The binder covers a mixed surface on its target, the UPF0301 protein O6P33_01355 from Gammaproteobacteria: several loops, a few strand residues and parts of two helical regions, with nonpolar side chains lying among charged ones. The binder is a 65-residue minibinder that meets this surface with two helices. Structures and outcomes alike are computed, not measured; the binding effects reported here are plausible, but they remain predictions.

Target sequence: MSSAFPSLAGHFLIAMPTMTDPAFAQSVVYLLAHDAEGALGLIINRHMDLTLAEVFAQLQPEDASFDPAHNQEIFNGGPVQAELGFVLHQRGPEFQGTTHFGELALTSSKDALLAIAQGDGPTPSMIALGHAGWGAGQIEDELRANAWLSCPADHKIIFDTPIAERRSAAAALLGVDLDRLSHQVGHS

Starting binder sequence: SAEEEYQRALRRALGRLDRALANFYEYFALYGEGAVTEEEYDRAEREYEEAFKNVSVLVLKHRLQ

The predicted pose of the binder on its target:
Amino acid sequence: MSSAFPSLAGHFLIAMPTMTDPAFAQSVVYLLAHDAEGALGLIINRHMDLTLAEVFAQLQPEDASFDPAHNQEIFNGGPVQAELGFVLHQRGPEFQGTTHFGELALTSSKDALLAIAQGDGPTPSMIALGHAGWGAGQIEDELRANAWLSCPADHKIIFDTPIAERRSAAAALLGVDLDRLSHQVGHS
Amino acid sequence: SAEEEYQRALRRALGRLDRALANFYEYFALYGEGAVTEEEYDRAEREYEEAFKNVSVLVLKHRLQ
């Protein structure tokens, strides 16, 4: 792969109807990193039907310091390493394990989760487990095969847009109606 | 110990997740060929989602204790 594919870090990848990997069907991915060795991203529209409040309800009372006004949904960030959990948030606050990705940051340590639960967390933020990973050249091949559309991300889609609307909202940044693309792919 | 119990529970939940994901991939392929019903495919997807949720609950409870 040549430099013809500049880094897509900070972009959305929007799964096309032709996407053949069911873990990514109908997904929107935020790319955290992209270089010659591969890419790292988070699915932002895969809900898990789990909230932080529901997790705290399962803790011992002496461990369960939680303000329900600060409840958040927990996201399935992708199929890789589901046991790794983290907080994606606006850059600025620094926690034990904060790593910076452009204007955003990713924190894997529990101090960010505890801060969110107590109303002192980074704002805006998103809690996820698992992630999406690509090996060297893989994302470039998938883009050439029209598995994804890409565009610079709008952070409001990550943090403010309802989950079910995120894929169509991301496509709208490009002026694309995904229903029309589905019909075009299926017909000559 | 509590940590050893957590690690055993996590390994079991991850094993279930790995199998559910593999099953979901298989049913996706079969559904595309017309070899299984939409209901069978949807069930495989839900089983994957539930297995993922179970891992997430274990991990987050452990982190927050």
């Amino acid at each position: 792969m040549s430099s013809a594919f500049p880094s897509l870090a900070g972009h959305f990848l929007i799964a096309m109807p032709t996407m053949t990997d069911p873990a990514f069907a109908q997904s929107v991915v935020y790319l955290l990193a992209h270089d010659a060795e591969g890419a790292l991203g988070l699915i932002i529209n895969r809900h898990m039907d789990l909230t932080l409040a529901e997790v705290f309800a399962q803790l011992q009372p002496e461990d369960a310091s939680f303000d329900p006004a600060h409840n958040q949904e927990i996201f399935n960030g992708g199929p890789v390493q589901a046991e790794l959990g983290f907080v994606l948030h606006q850059r600025g606050p620094e926690f034990q394990g904060t790593t910076h990705f452009g204007e955003l940051a990713l924190t894997s340590s529990k101090d960010a989760l505890l801060a969110i639960a107590q109303g002192d967390g980074p704002t805006p933020s998103m809690i996820a487990l698992g992630h999406a990973g690509w090996g060297a050249g893989q994302i470039e091949d998938e883009l050439r095969a029209n598995a994804w559309l890409s565009c610079p991300a709008d952070h409001k889609i990550i943090f403010d847009t309802p989950i079910a609307e995120r894929r169509s909202a991301a496509a709208a940044l490009l002026g694309v109606d995904l229903d029309r693309l589905s019909h075009q792919v299926g017909h000559s | 110990s509590a940590e050893e119990e957590y690690q055993r529970a996590l390994r079991r939940a991850l094993g279930r997740l790995d199998r559910a994901l593999a099953n979901f991939y298989e049913y996706f392929a079969l559904y595309g060929e017309g070899a299984v019903t939409e209901e069978e495919y949807d069930r495989a997807e839900r089983e994957y989602e539930e297995a993922f949720k179970n891992v997430s609950v274990l991990v987050l409870k452990h982190r927050l204790q």

In the starting model, helix 1 of the binder lies over the target loop around D21, P22 and A23 and also reaches E83. Binder F24, Y25 and F28 cover the loop, while binder L10 and L14 rest against E83. Helix 2 carries most of the remaining interface. Its F52 and S56 meet target M48 and L129, its V57 meets L50, and its L60 sits among V55, I74 and L129. Towards the end of the helix, binder R63 reaches S108 and K110, and binder L64 fits against F56, L113 and L114. Each mutant below is built on the running best at that point and compared with it.

**Mutant 1: Y25->A with S56->A**

This mutant combines two edits. Binder Y25, in helix 1, hydrogen-bonds to target D21 and lies against D21, P22 and A23. Binder S56, in helix 2, places a small polar side chain against target M48 and L129. Entry for Y25->A with S56->A: relative to the running best, here the starting design, predicted binding improves. The mutant becomes the running best, so both alanines are carried forward. A25 keeps only the contact with target P22, A56 still meets M48 and L129, and binder F28 gains a contact with the target's own A25. The loss of the tyrosine's contacts does not explain a gain. Removing a hydroxyl from beside two nonpolar side chains may help at position 56, but the edits are made together and their shares cannot be separated.

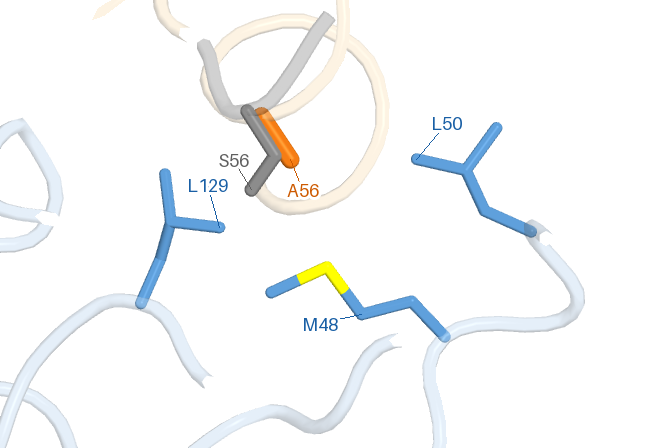
Close-up of S56->A, with the old side chain in gray, the new one in orange and target residues M48, L50 and L129 in blue. Dashes in these pictures mark polar contacts in a single prediction; only those that persist from model to model count as bonds in the text.

**Mutant 2: A56->L**

Position 56 is edited again, now from alanine to the larger, fully nonpolar leucine. In the running best, binder A56 touches target M48 and L129. The binder with A56->L should bind the target far less avidly than the running best, according to the prediction, so A56 stays. The model does not place L56 with confidence, and no contacts can be assigned to it. Leucine suits nonpolar neighbors in character, so the likelier problem is size: there may be too little room here for a longer side chain.

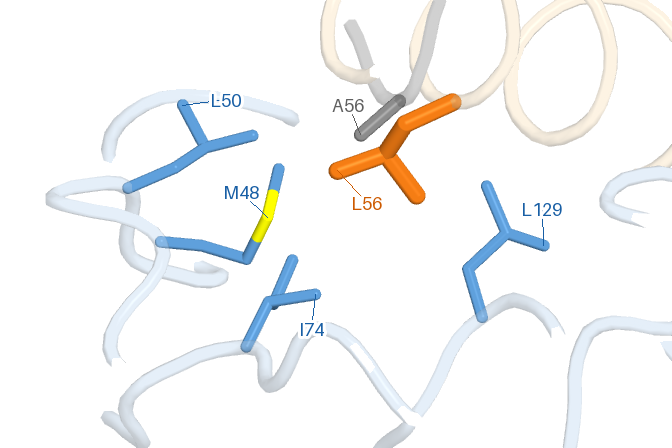
Close-up of A56->L beside target residues M48, L50, I74 and L129.

**Mutant 3: F28->M**

Binder F28, in helix 1, lies against target T20, P22 and A25. The edit swaps its aromatic ring for methionine's flexible, nonpolar chain. Binding-wise, the F28->M variant is predicted to be impaired, and F28 is retained. M28 still meets T20, P22 and A25, and binder L21 even gains a contact with P22, so the list of contacts does not account for the loss. One possibility is that the flat ring covers the proline and its neighbors better than a flexible chain does.

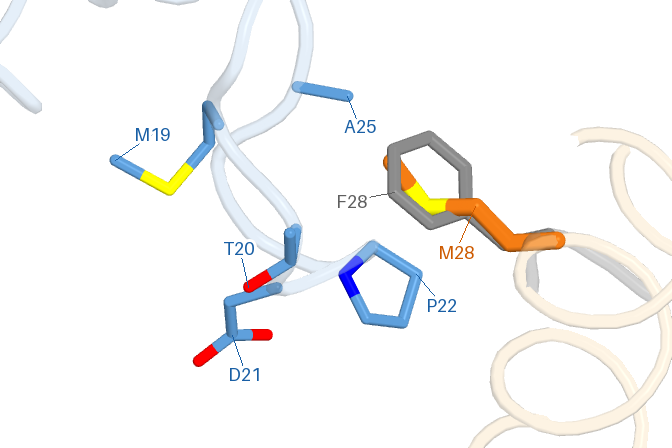
Close-up of F28->M beside target residues M19, T20, D21, P22 and A25.

**Mutant 4: R63->Q**

Binder R63, late in helix 2, uses its side chain to hydrogen-bond to the backbone of target G85 and S108, and it also lies against K110. Glutamine is shorter and uncharged but can still form hydrogen bonds. With R63->Q, this binder is predicted to grip the target about the same, and the running best keeps R63. Q63 retains the bond to the backbone of S108 but loses the one to G85 and the contact with K110. The lost bond may be offset by taking a positive charge away from the likewise positive K110.

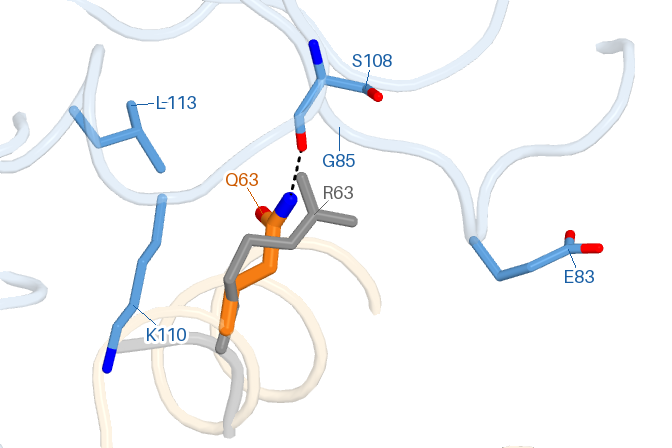
Close-up of R63->Q beside target residues E83, G85, S108, K110 and L113.

**Mutant 5: V57->I**

Binder V57, in helix 2, has one target partner, the nonpolar L50. Isoleucine keeps the branched, nonpolar character and is one carbon larger. V57->I seems to leave predicted affinity intact, and V57 stays in the running best. I57 meets L50 just as valine does. The edit changes little in chemistry, and the extra carbon finds no additional partner, which probably explains the level result.

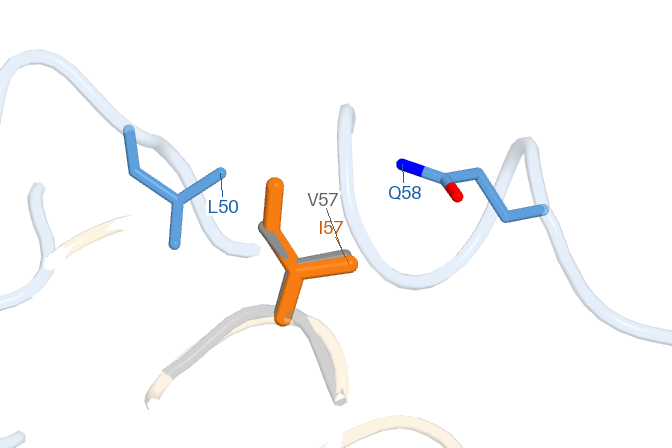
Close-up of V57->I beside target residues L50 and Q58.

**Mutant 6: Y48->E**

Binder Y48 sits near the start of helix 2, at the margin of the interface, with only slight contact to target A23 and N76. The edit replaces a large aromatic side chain with a smaller, negatively charged one. Entry for Y48->E: relative to the running best, predicted binding deteriorates, and Y48 is kept. E48 has a slight contact with N76 and none with A23. Losing aromatic surface beside A23 may contribute, but contacts this slight give only a weak explanation.

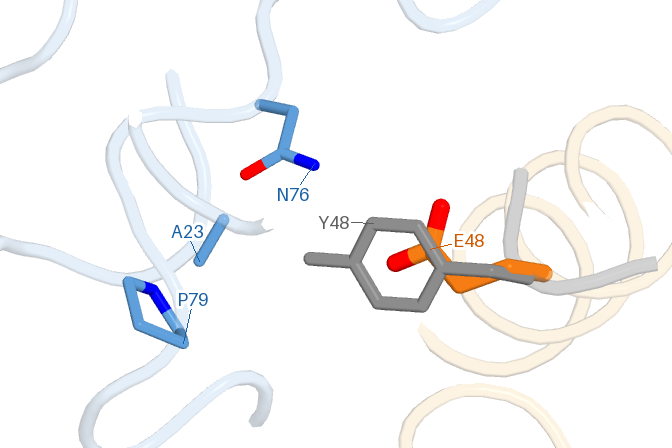
Close-up of Y48->E beside target residues A23, N76 and P79.

**Mutant 7: F24->Y with F28->I**

Two aromatic positions of helix 1 change together. Binder F24 lies against target P22, and binder F28 against T20, P22 and A25. The first edit keeps the ring and adds a hydroxyl; the second replaces the ring with a branched, nonpolar chain. The binder with F24->Y and F28->I should bind the target far less avidly than the running best, by prediction, so both phenylalanines remain. Y24 still meets P22, but I28 meets only P22, having lost T20 and A25, while binder L21 gains P22. The reduced cover from position 28 is a plausible cause, although the added hydroxyl at position 24 cannot be ruled out.

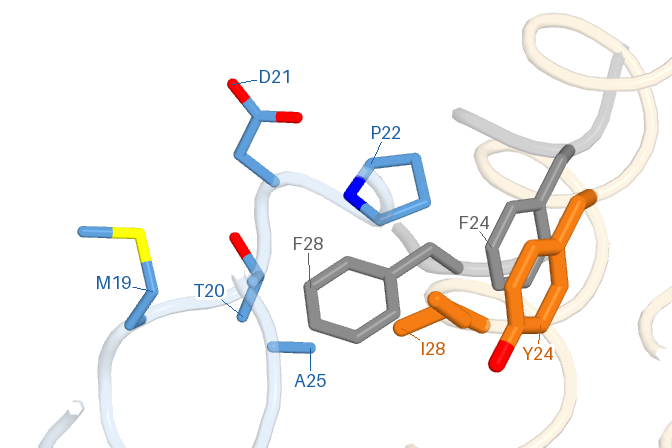
Close-up of F28->I and F24->Y beside target residues M19, T20, D21, P22 and A25.

**Mutant 8: L10->F**

Binder L10, in helix 1, rests against target E83, as does binder L14, one helical turn further along. The edit puts a bulkier aromatic ring at position 10. Binding-wise, the L10->F variant is predicted to be far more weakly bound than the running best, and L10 stays. F10 still touches E83, but L14 no longer does. The larger ring may disturb the way these neighbors share E83, though one lost contact seems small beside so large a predicted drop.

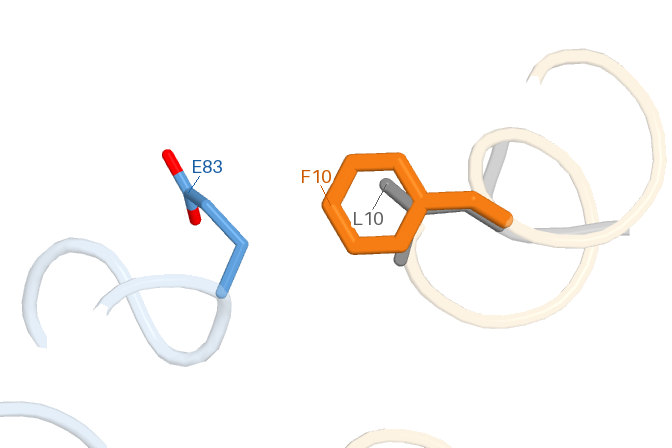
Close-up of L10->F beside target residue E83.

**Mutant 9: A56->W**

Position 56 returns, with alanine exchanged for tryptophan, the largest of the natural side chains. The small A56 of the binder touches target M48 and L129. With A56->W, this binder is predicted to grip the target far worse, and A56 is retained. As with leucine here, the model gives the new side chain no reliable placement. The likely reason is again bulk, since tryptophan needs still more space than leucine.

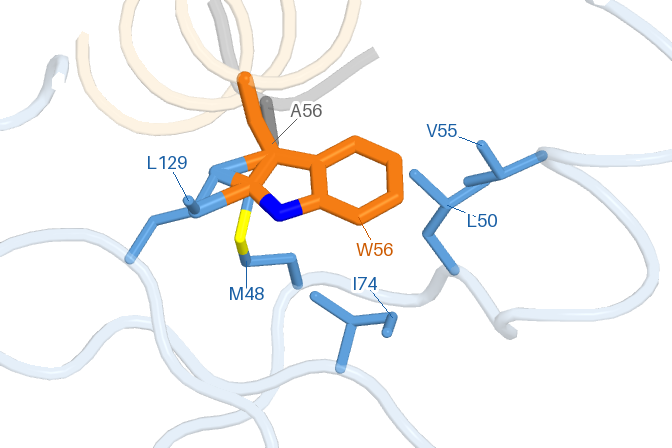
Close-up of A56->W beside target residues M48, L50, V55, I74 and L129.

**Mutant 10: F52->T**

Binder F52, in helix 2, has one of the broadest sets of contacts in the running best: target M48, N76, G78, A82 and L129. Threonine is much smaller and partly polar. F52->T seems to leave predicted affinity intact, and the running best keeps F52. T52 makes only slight contact with M48 and N76, and the other three partners are lost. The contacts alone would suggest a cost, and they do not show what compensates for it.

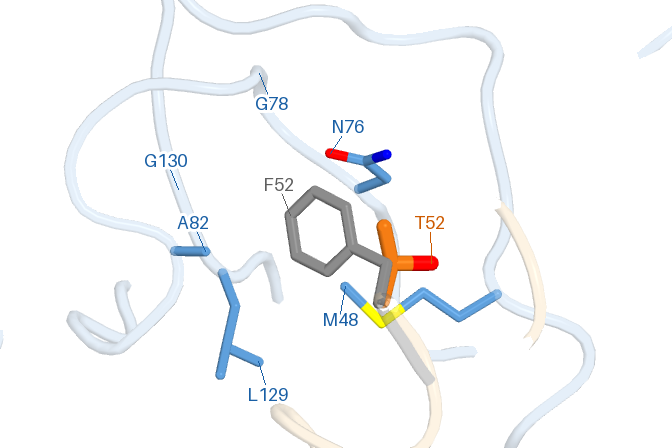
Close-up of F52->T beside target residues M48, N76, G78, A82, L129 and G130.

**Mutant 11: A25->R**

At position 25 of helix 1, the running best has alanine, which touches only target P22. The edit introduces a long, positively charged side chain close to the negatively charged D21 of the target. Entry for A25->R: relative to the running best, predicted binding improves. This mutant becomes the running best, now carrying R25 and A56. R25 keeps the contact with P22 and forms a salt bridge with D21. The pairing of opposite charges is the likely source of the gain.

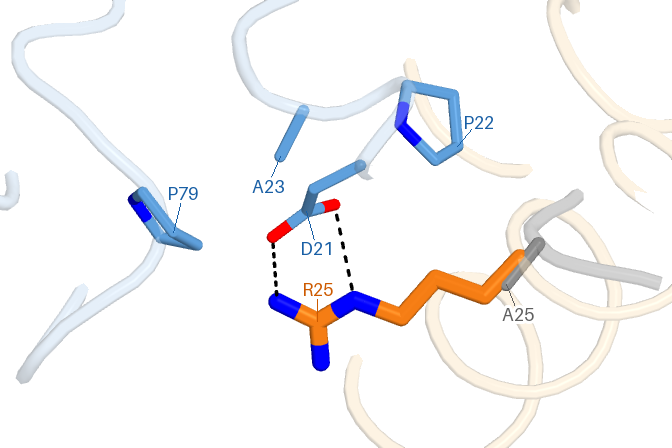
Close-up of A25->R beside target residues D21, P22, A23 and P79.

**Mutant 12: R25->D**

The same position now has its charge reversed. Binder R25 forms the salt bridge with target D21 and lies against P22; aspartate is shorter and negative. The binder with R25->D should bind the target less avidly than the running best, again by prediction, so R25 stays. D25 still meets P22, but the salt bridge is gone. Two negative charges near each other would be expected to repel, which fits the result.

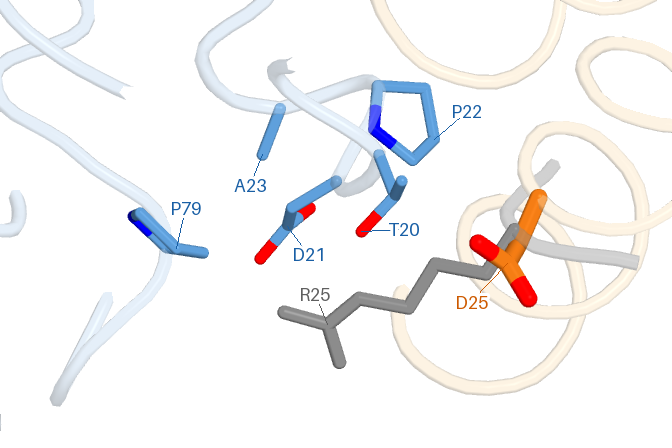
Close-up of R25->D beside target residues T20, D21, P22, A23 and P79.

**Mutant 13: F52->L**

Position 52 is edited a second time, from phenylalanine to leucine, which is smaller but still nonpolar. Binder F52 again meets target M48, N76, G78, A82 and L129. Binding-wise, the F52->L variant is predicted to be about unchanged, and F52 remains. L52 holds on to M48 and N76 and loses the other three. Together with the threonine result, this suggests that the outer contacts of the ring add little to predicted affinity.

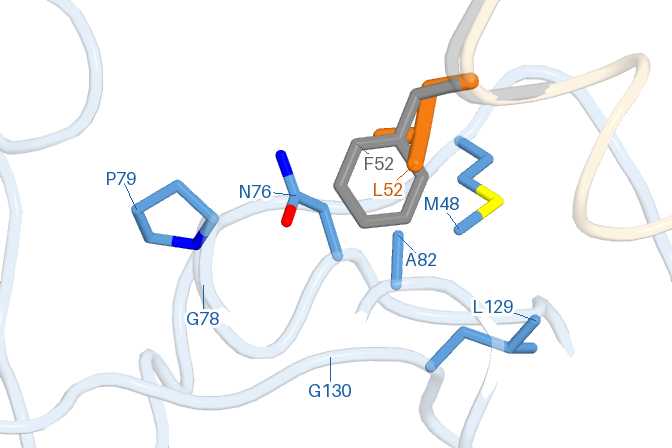
Close-up of F52->L beside target residues M48, N76, G78, P79, A82, L129 and G130.

**Mutant 14: F24->L with A56->I**

One edit falls in each helix. Binder F24 lies against target P22, and binder A56 against M48 and L129. Leucine removes the ring at position 24, and isoleucine adds branched bulk at position 56. With F24->L and A56->I, this binder is predicted to grip the target worse, so F24 and A56 both stay. L24 still meets P22, and I56 meets M48, L50, I74 and L129, more partners than alanine has. Binder E49 gains M48, while R63 loses its bond to the backbone of G85 and its contact with K110. Added bulk at position 56 may again be costly despite the extra contacts, but the loss of the ring at position 24 could also contribute.

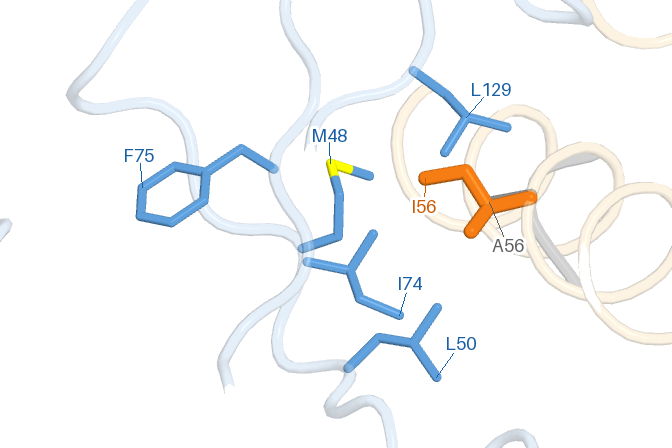
Close-up of A56->I beside target residues M48, L50, I74, F75 and L129.

**Mutant 15: L64->F**

Binder L64, near the end of helix 2, lies among target F56, L59, L113 and L114, a strongly nonpolar group. Phenylalanine is larger and aromatic but equally at home among such neighbors. L64->F seems to leave predicted affinity about where it was, and L64 is kept. F64 retains all four partners and adds target L52 and V55. Both side chains suit a nonpolar patch, and the wider reach of the ring brings no clear predicted benefit.

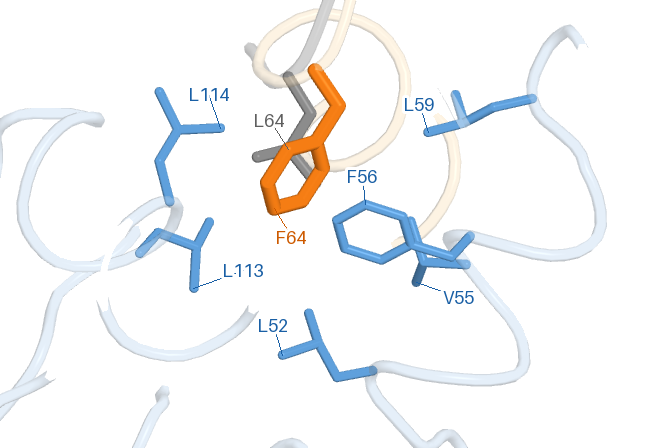
Close-up of L64->F beside target residues L52, V55, F56, L59, L113 and L114.

**The overall best**

The best design overall is the A25->R mutant. It differs from the starting binder at two positions, with R25 in place of tyrosine and A56 in place of serine, and its predicted binding is far better than the start's.

Final binder sequence: SAEEEYQRALRRALGRLDRALANFREYFALYGEGAVTEEEYDRAEREYEEAFKNVAVLVLKHRLQ

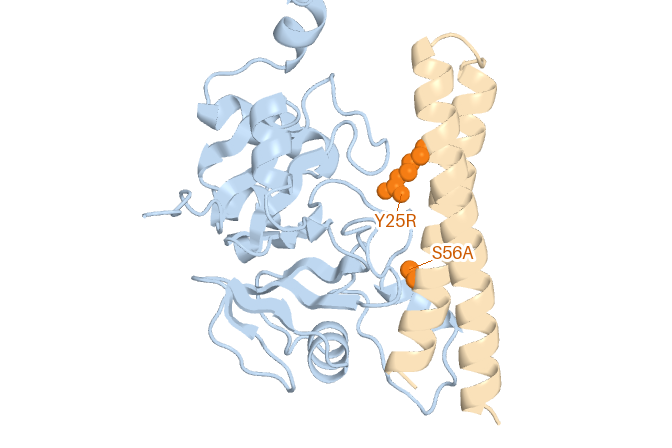
The whole final complex, with the target in pale blue, the binder in pale orange, and the side chains that differ from the start, R25 and A56, as orange spheres.

**What this target wants from a binder**

The predictions favor a positive side chain facing target D21. At binder position 25, arginine is predicted to do better than either alanine or aspartate, so negative charge is best avoided there. Beside it, the loop at T20, P22 and A25 favors an aromatic side chain at position 28: methionine alone is predicted to be worse, and isoleucine is worse still when paired with an edit at position 24. Phenylalanine at position 24 is a sensible choice against P22, but it was never tested alone.

Between M48 and L129, the predictions favor a small side chain at position 56. Leucine and tryptophan both carry large predicted losses, and isoleucine fares worse in a paired edit, even with more contacts. Near E83, leucine at position 10 is favored over phenylalanine. At the margin by A23 and N76, tyrosine at position 48 is favored over glutamate.

Other positions are more forgiving. Position 52 accepts phenylalanine, leucine or threonine, position 57 valine or isoleucine against L50, position 63 arginine or glutamine near S108, and position 64 leucine or phenylalanine in the nonpolar patch around L113 and L114. Binder K53, V59 and L60 also touch the target, but no edit tests them. The broader lesson is that more contacts do not guarantee stronger predicted binding: fit and matching charge appear to matter more.